The target was peptidyl-tRNA hydrolase-like isoform X1 from the desert locust, Schistocerca gregaria, or possibly one domain of it.

Target sequence: MNLLRGKVEGDKLFFAVGNHMFPKSRYSIGLQLIDHIARKAKSRWFLDKNSFAHVTMVGTSILARPITYIVKENYRSLDALIKNYKLKLDNITVLTYSSKMQLGSAKLVFGSSTHEHDALQPISECLQTEDYKCLEIGTMQPDYLFYDPDVLTSHDIQRAEIQQFFLANKFNEDEQFALEQFLLSKIEETLDSTNQEKGCSYTYHQVMKTVEKLRLKQSITN

The site was built largely from loops, including N19 to P23, S43 to W45, the stretch around Y69 and A168 to K170, with neighbouring strands and helices completing the surface. The binder was a 65-residue miniprotein.

Starting binder sequence: MTDEELLEEFDRLQKEHKEALKKSNDYERPWEAGDDLRDEMEEVLRKMAKSSGEKYDDFIKNNLI

Predicted structure:
């Protein structure tokens, strides 16, 4: 039986948040991660029109990428996937950007706060709960981490607007190099709850120092 | 290009991109079937952002996120 040809019998779902039009934008880091996982497994993707997503299988897990054109509508794909594949919430993990964490950090959490998260708030409203697993993936440079919703001045409002547009920007060349060379693999390891030593908990400074070392090494050998 | 021409161009590109995705199963990474169209759509969005700001603020914001 060819389990990859329109018949999916997996019991777990990894659902990536993002906008497939802008796969290298910061808010689409979940798309980069899930593509990384599928590429390593050499799994073949297919369009599931009824679920508004591209879907693949890795082992007994379903991997899904929404084709809704904005992250606010990603909930439509997740809802359809749950219904079409008869999935339990306990077996779902949402791979999502976080504007509250720096690039280099990722954490697997249950019951994430979805307040003002453009992708997660509609998901939680649709599911009528926040009680599901999220892999929260940091996307920010340290200068963009300041935000206190209890103390809003005109400066704080302007900074929040800048953070929103910053999420729409592509990762810069050094950040993208880090993602491709080592960081996506470390983020993937965070999904392995049995190995605490393999979690992704780097500071942005540590990520950039590693990039500098790797680029110098490549320059010397060329 | 006028504002109306930019909107028409974006709508045309989005329709073509949706059609390209329908034929994507021949690709190892099927979302790449529309990569050229995606790049053109991004350029149109950035032109809209430069030329009109307030008129398209919600449209631009919603299509960049």
């Amino acid at each position: 039986m060819n389990l990859l040809r329109g018949k999916v019998e997996g019991d777990k779902l990894f659902f990536a948040v993002g906008n497939h039009m802008f796969p290298k934008s910061r808010y689409s880091i979940g798309l980069q991660l899930i593509d990384h996982i599928a590429r390593k497994a050499k799994s073949r993707w297919f369009l599931d029109k009824n679920s508004f997503a591209h879907v693949t299988m890795v082992g007994t897990s379903i991997l899904a990428r929404p084709i809704t054109y904005i992250v606010k509508e990603n909930y439509r794909s997740l809802d359809a996937l749950i219904k079409n594949y008869k999935l339990k919430l306990d077996n779902i993990t949402v791979l999502t950007y976080s504007s509250k964490m720096q690039l280099g950090s990722a954490k697997l959490v249950f019951g994430s706060s979805t307040h003002e998260h453009d992708a997660l708030q509609p998901i939680s409203e649709c599911l009528q709960t926040e009680d599901y697993k999220c892999l929260e993936i940091g996307t920010m440079q340290p200068d963009y981490l300041f935000y206190d919703p209890d103390v809003l001045t005109s400066h704080d409002i302007q900074r929040a607007e800048i953070q929103q547009f910053f999420l729409a920007n592509k990762f810069n060349e050094d950040e993208q190099f880090a993602l491709e060379q080592f960081l996506l693999s470390k983020i993937e390891e965070t999904l392995d709850s049995t190995n605490q030593e393999k979690g992704c908990s780097y500071t942005y400074h540590q990520v950039m120092k590693t990039v500098e070392k790797l680029r110098l090494k490549q320059s010397i050998t060329n | 290009m006028t504002d109306e021409e930019l909107l028409e161009e974006f709508d045309r590109l989005q329709k073509e991109h949706k059609e390209a995705l329908k034929k994507s199963n021949d690709y190892e990474r099927p979302w790449e079937a529309g990569d050229d169209l995606r790049d053109e759509m991004e350029e149109v969005l950035r032109k809209m952002a430069k030329s009109s700001g307030e008129k398209y603020d919600d449209f631009i914001k919603n299509n960049l996120i």

All the structures and effects described here were model-based predictions, and none was tested experimentally. Each design was made from, and compared with, the best one up to that point, the working design.

Variant W31->S, in a binder loop, behaved as a compromised binder in the prediction. It traded a large indole for a small hydroxyl side chain, but neither it nor the starting design docked with confidence, so no contact could be blamed.

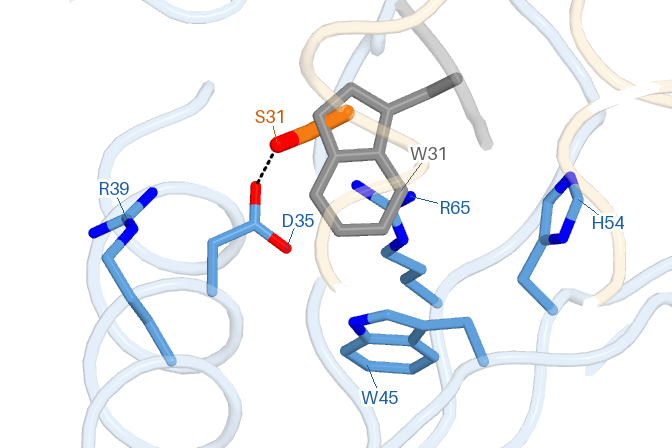
W31->S near target D35, W45, H54 and R65, with the old side chain in gray, the new one in orange and target residues in blue. The close-ups each come from a single predicted structure, whose polar contacts are dashed; the text follows the consensus of the predictions, so the two can differ.

The P30->W variant, in the same loop, was also predicted to be a weaker binder than the working design. Losing proline may have loosened the loop, though the placement was too uncertain to tell.

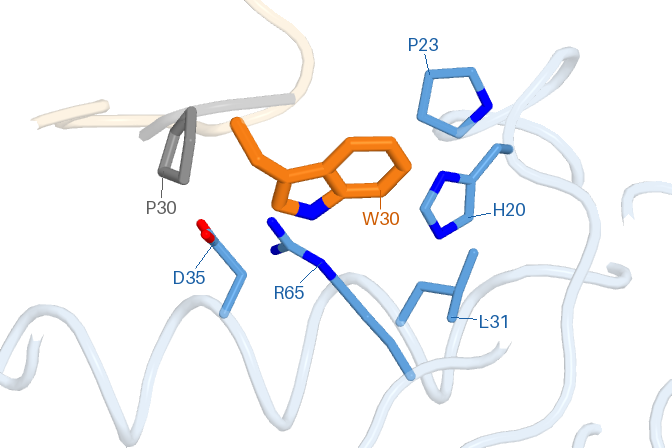
P30->W near target H20, P23, D35 and R65, with the old binder laid onto the new pose.

Combining F10->Q in the first helix with the loop replacements S24->N, W31->L and I65->L made computed binding weaker. Two aromatic rings went at once, but with no reliable pose the loss could not be traced to any position.

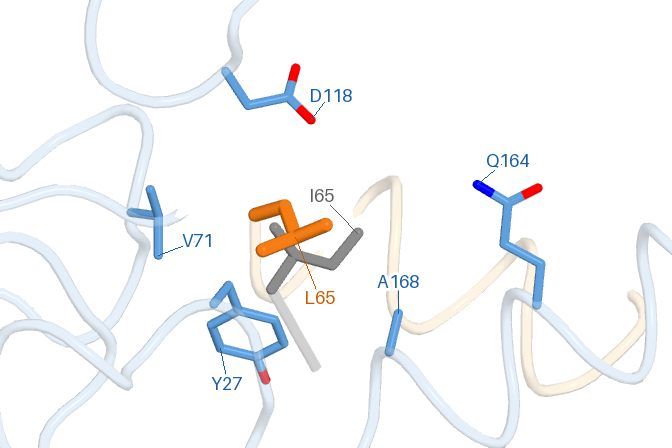
I65->L beside target Y27, V71, D118 and A168.

The binder bearing H17->I, in the first helix, was expected to engage the target less tightly than the working design. Isoleucine lacks histidine's ability to hydrogen-bond through its side chain, but the docking again offered no trustworthy explanation.

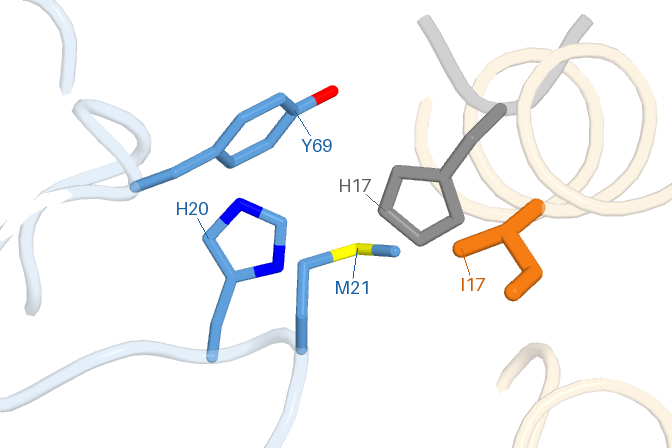
H17->I near target H20, M21 and Y69.

Upon K22->L, also in the first helix, the modelled complex formed far more readily. A confident pose emerged, with the leucine resting against target L47 and K49. Leucine probably suited this patch because it could cover both L47 and the hydrocarbon stem of K49 without bringing a second positive charge alongside. This became the working design.

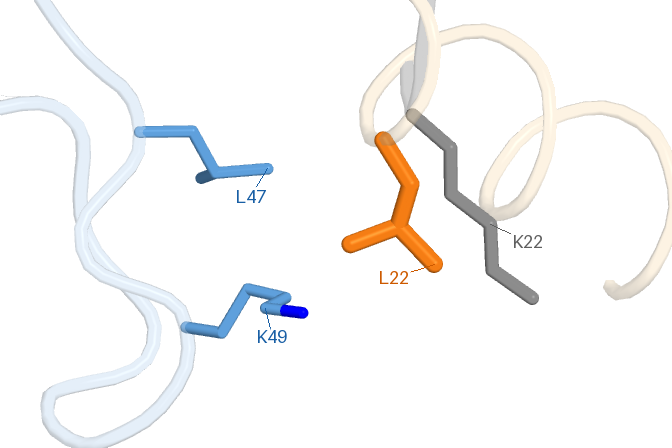
K22->L beside target L47 and K49.

Variant N25->D behaved in the model as a binder roughly equivalent to the working design. Neither side chain at this loop position made lasting contact with the target, so the added charge had no evident partner. It was not retained.

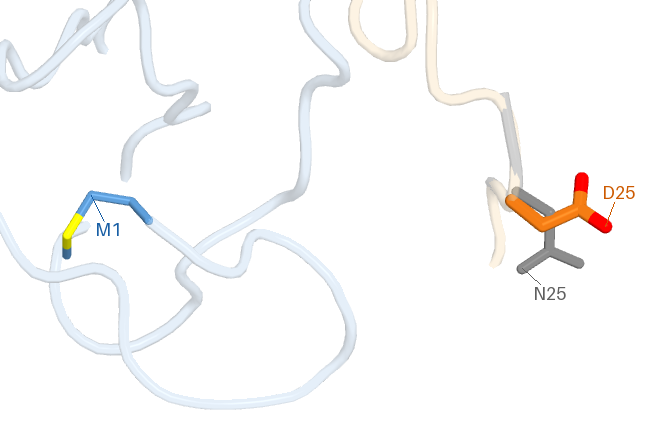
N25->D, shown with target M1.

The variant combining Q14->N, D26->Q, D57->N and K61->R was a weaker predicted binder than the working design. In the first helix, binder position 14 exchanged packing against target Y69 for a hydrogen bond, while binder H17 lost both its hydrogen bond and its packing with that tyrosine. Binder positions 26 and 57 had been peripheral and remained so. In the third helix, binder K61 had formed a salt bridge with target D118; the arginine instead lay against target F165, close to the like charge of K72. Binder I60 also left target F22. Several of these changes could have contributed, and the set was dropped.

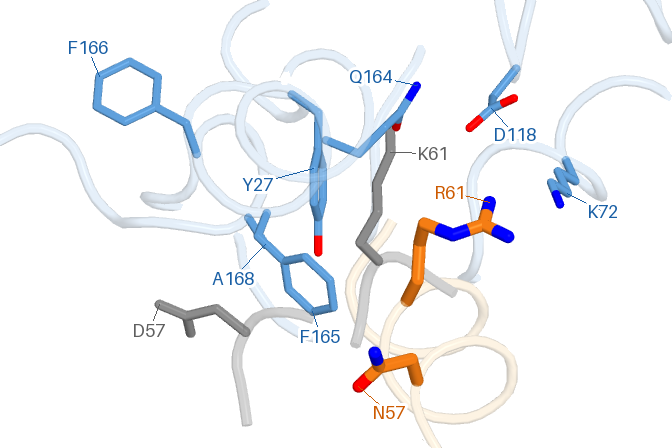
K61->R and D57->N among target K72, D118, F165 and A168.

K61->I alone made predicted binding essentially no different. The salt bridge to target D118 gave way to packing against Q164 and F165, suggesting that the ion pair was dispensable, or that nonpolar contact compensated for it. The working design kept its lysine.

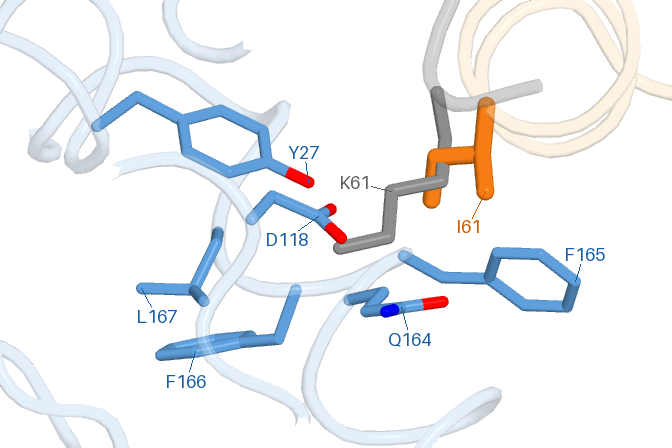
K61->I beside target D118, Q164 and F165.

The binder bearing K55->T was computed to engage the target about as tightly as the working design. This loop position had no persistent contact with the target before or after, and the replacement was set aside.

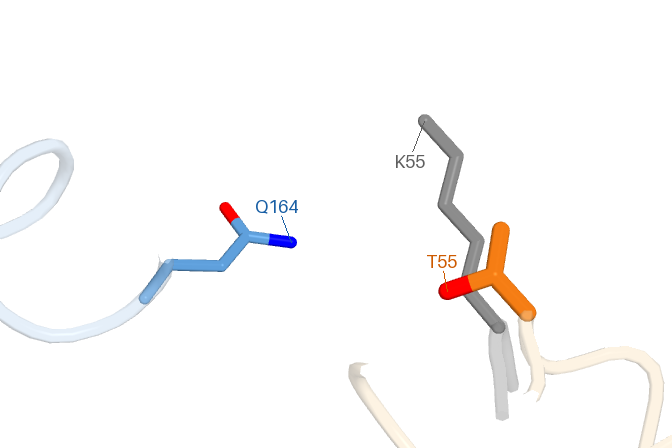
K55->T, shown with target Q164.

Upon Y27->M, in a binder loop, the predicted complex formed less readily. The backbone hydrogen bond to target W45 survived, but methionine did not reproduce the tyrosine's packing against target R44, and binder W31 lost touch with target H54. New polar contacts, including a salt bridge from binder D26 to target R44, did not make up the difference. A flat ring was probably the better partner for the arginine and may have steadied the loop, so the tyrosine stayed.

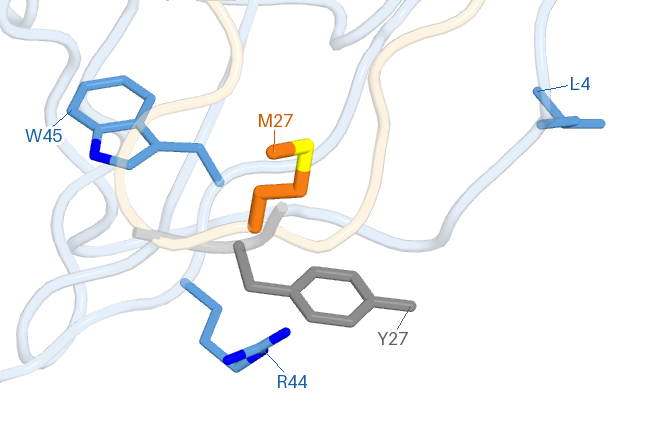
Y27->M beside target R44 and W45.

Variant L64->F, in the third helix, behaved as an improved binder in the calculation. Like leucine, the phenylalanine packed against target F22 and hydrogen-bonded to N19 through the backbone. It gave up contact with target I70 but gained a backbone hydrogen bond with V71, while binder I65 settled against target D118 and A168. The larger ring seemed to seat the end of the binder better, and this became the working design.

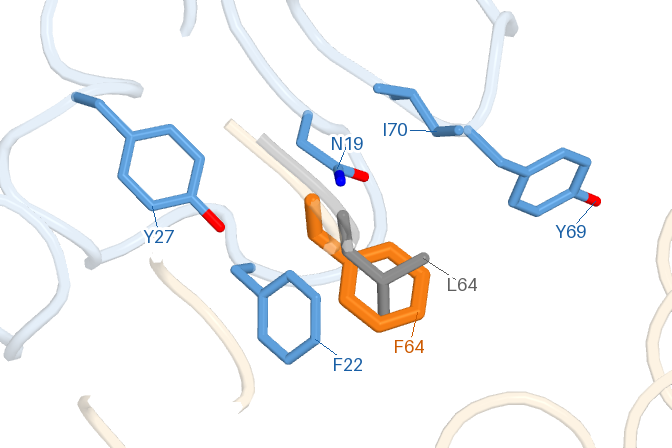
L64->F among target N19, F22, Y69 and I70.

The variant carrying E28->D, D58->V, K61->F and F64->D was a weaker binder than the working design by prediction. Binder position 28 still only grazed target W45, position 58 drew back from target F165, and position 61 kept the packing against target Q164 and F165 that its lysine had by then adopted. Binder D64 formed a salt bridge with target K72 but gave up the contacts with N19, F22 and V71. Binder I65 took over at target N19 and F22, leaving Y27 and D118, and binder L22 came off target L47. Putting a charge in place of a packed ring was a plausible culprit, though that replacement was not isolated. None was kept.

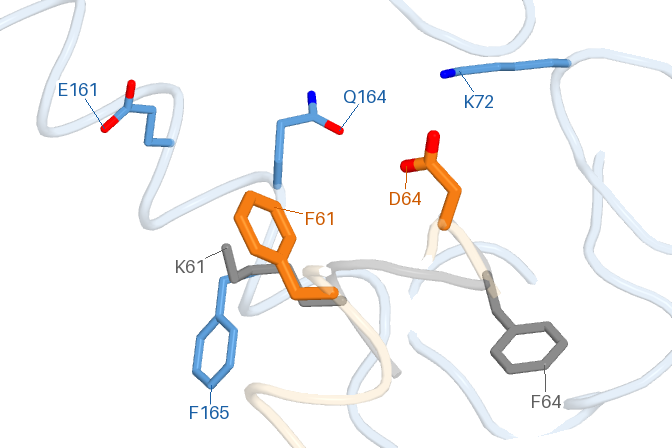
F64->D and K61->F near target K72, Q164 and F165, with the old binder laid onto the new pose.

Together, D11->E, Q14->K, K18->M and N25->D made modelled binding stronger. Binder positions 11 and 25 stayed clear of the target. Along the first helix, K14 and M18 kept the packing against target Y69 and each added a hydrogen bond to it involving backbone, while the methionine also reached target I67, a fitting partner for a flexible nonpolar chain. Further away, binder E42 paired with target K170, although binder R46 came near the same charge, and binder D57 hydrogen-bonded to target N169. Some packing by binder D58, K61 and I65 was lost. Closer enclosure of target Y69 may have helped, but credit belonged to the set, which was carried forward whole.

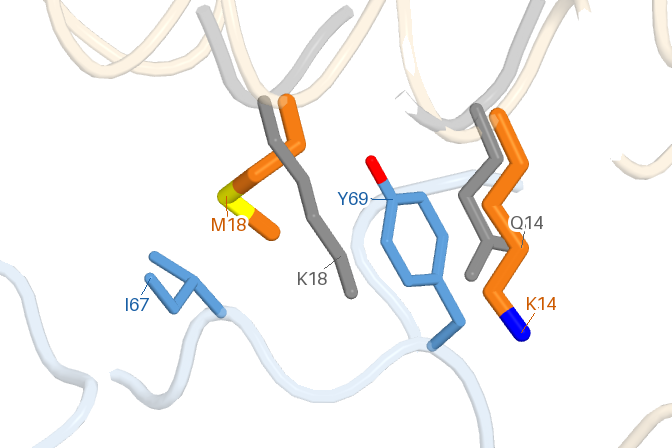
K18->M and Q14->K beside target I67 and Y69.

The binder bearing W31->R was predicted to engage the target far less tightly than the working design. The tryptophan had lain against target D35, W45, H54 and R65. Arginine made a salt bridge with D35 and a hydrogen bond to H20, but sat near the positive R65. The pose shifted, and binder Y27 and P30 lost their hold on target W45. The new polar bonds apparently could not substitute for a broad ring.

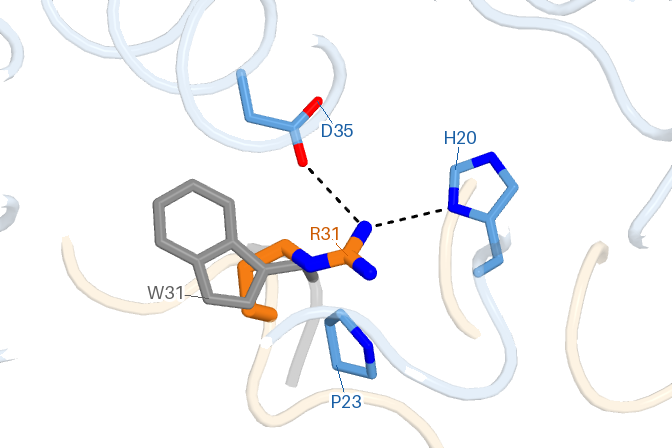
W31->R near target H20, P23 and D35, with the old binder laid onto the new pose.

Upon W31->G, the computed complex formed far less readily. Glycine merely brushed target H20, P23, D35 and R65, and new packing by binder P30 and I60 did not compensate. With no charge introduced here, the result suggested that losing the indole was costly in itself, consistent with the earlier serine variant. The tryptophan stayed.

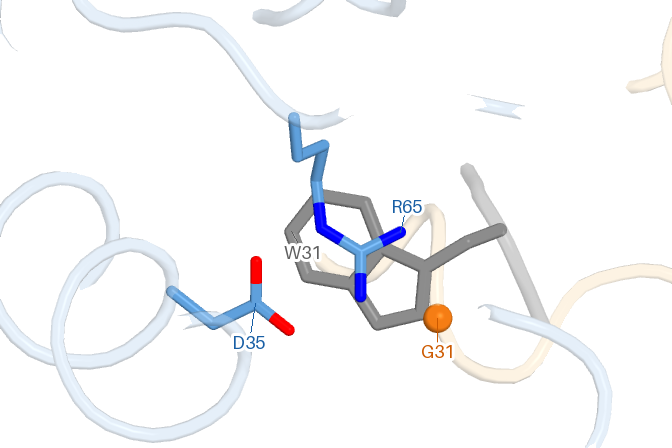
W31->G near target D35 and R65, with the old binder laid onto the new pose.

The best design overall carried D11->E, Q14->K, K18->M, K22->L, N25->D and L64->F. It was predicted to bind far better than the start, through a confidently modelled interface.

Final binder sequence: MTDEELLEEFERLKKEHMEALLKSDDYERPWEAGDDLRDEMEEVLRKMAKSSGEKYDDFIKNNFI

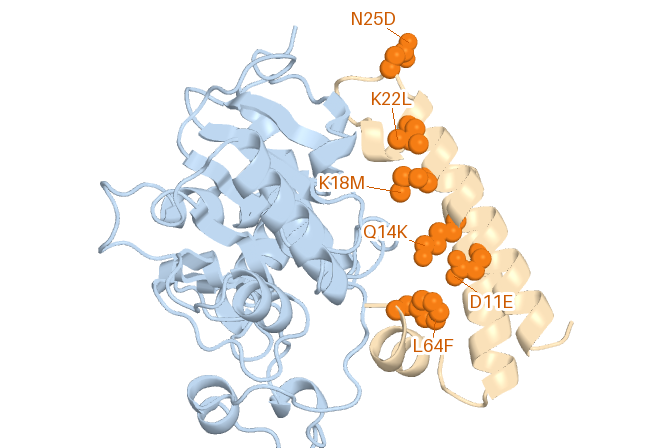
The final complex, with the target in pale blue, the binder in pale orange and side chains that differ from the start as orange spheres.

For this target, the predictions favored tryptophan at binder position 31, against target D35, W45, H54 and R65, supported by proline at 30 and by tyrosine at 27 on target R44. They favored leucine at binder position 22, facing target L47 and K49, and phenylalanine at 64, although in the final model that residue's steady contact was a backbone hydrogen bond to target N19. Target Y69 was best served by binder K14, H17 and M18, which combined packing with hydrogen bonds. Binder F10, M41, L45 and I60 supplied nonpolar cover for target M21 and F22, though none was varied alone. Binder positions 25, 55 and 61 tolerated the single replacements tried. The predictions argued against lysine at 22, against losing the rings at 17, 27, 30 and 31, and against trading close packing for a salt bridge, clearly at 31 and more tentatively at 64.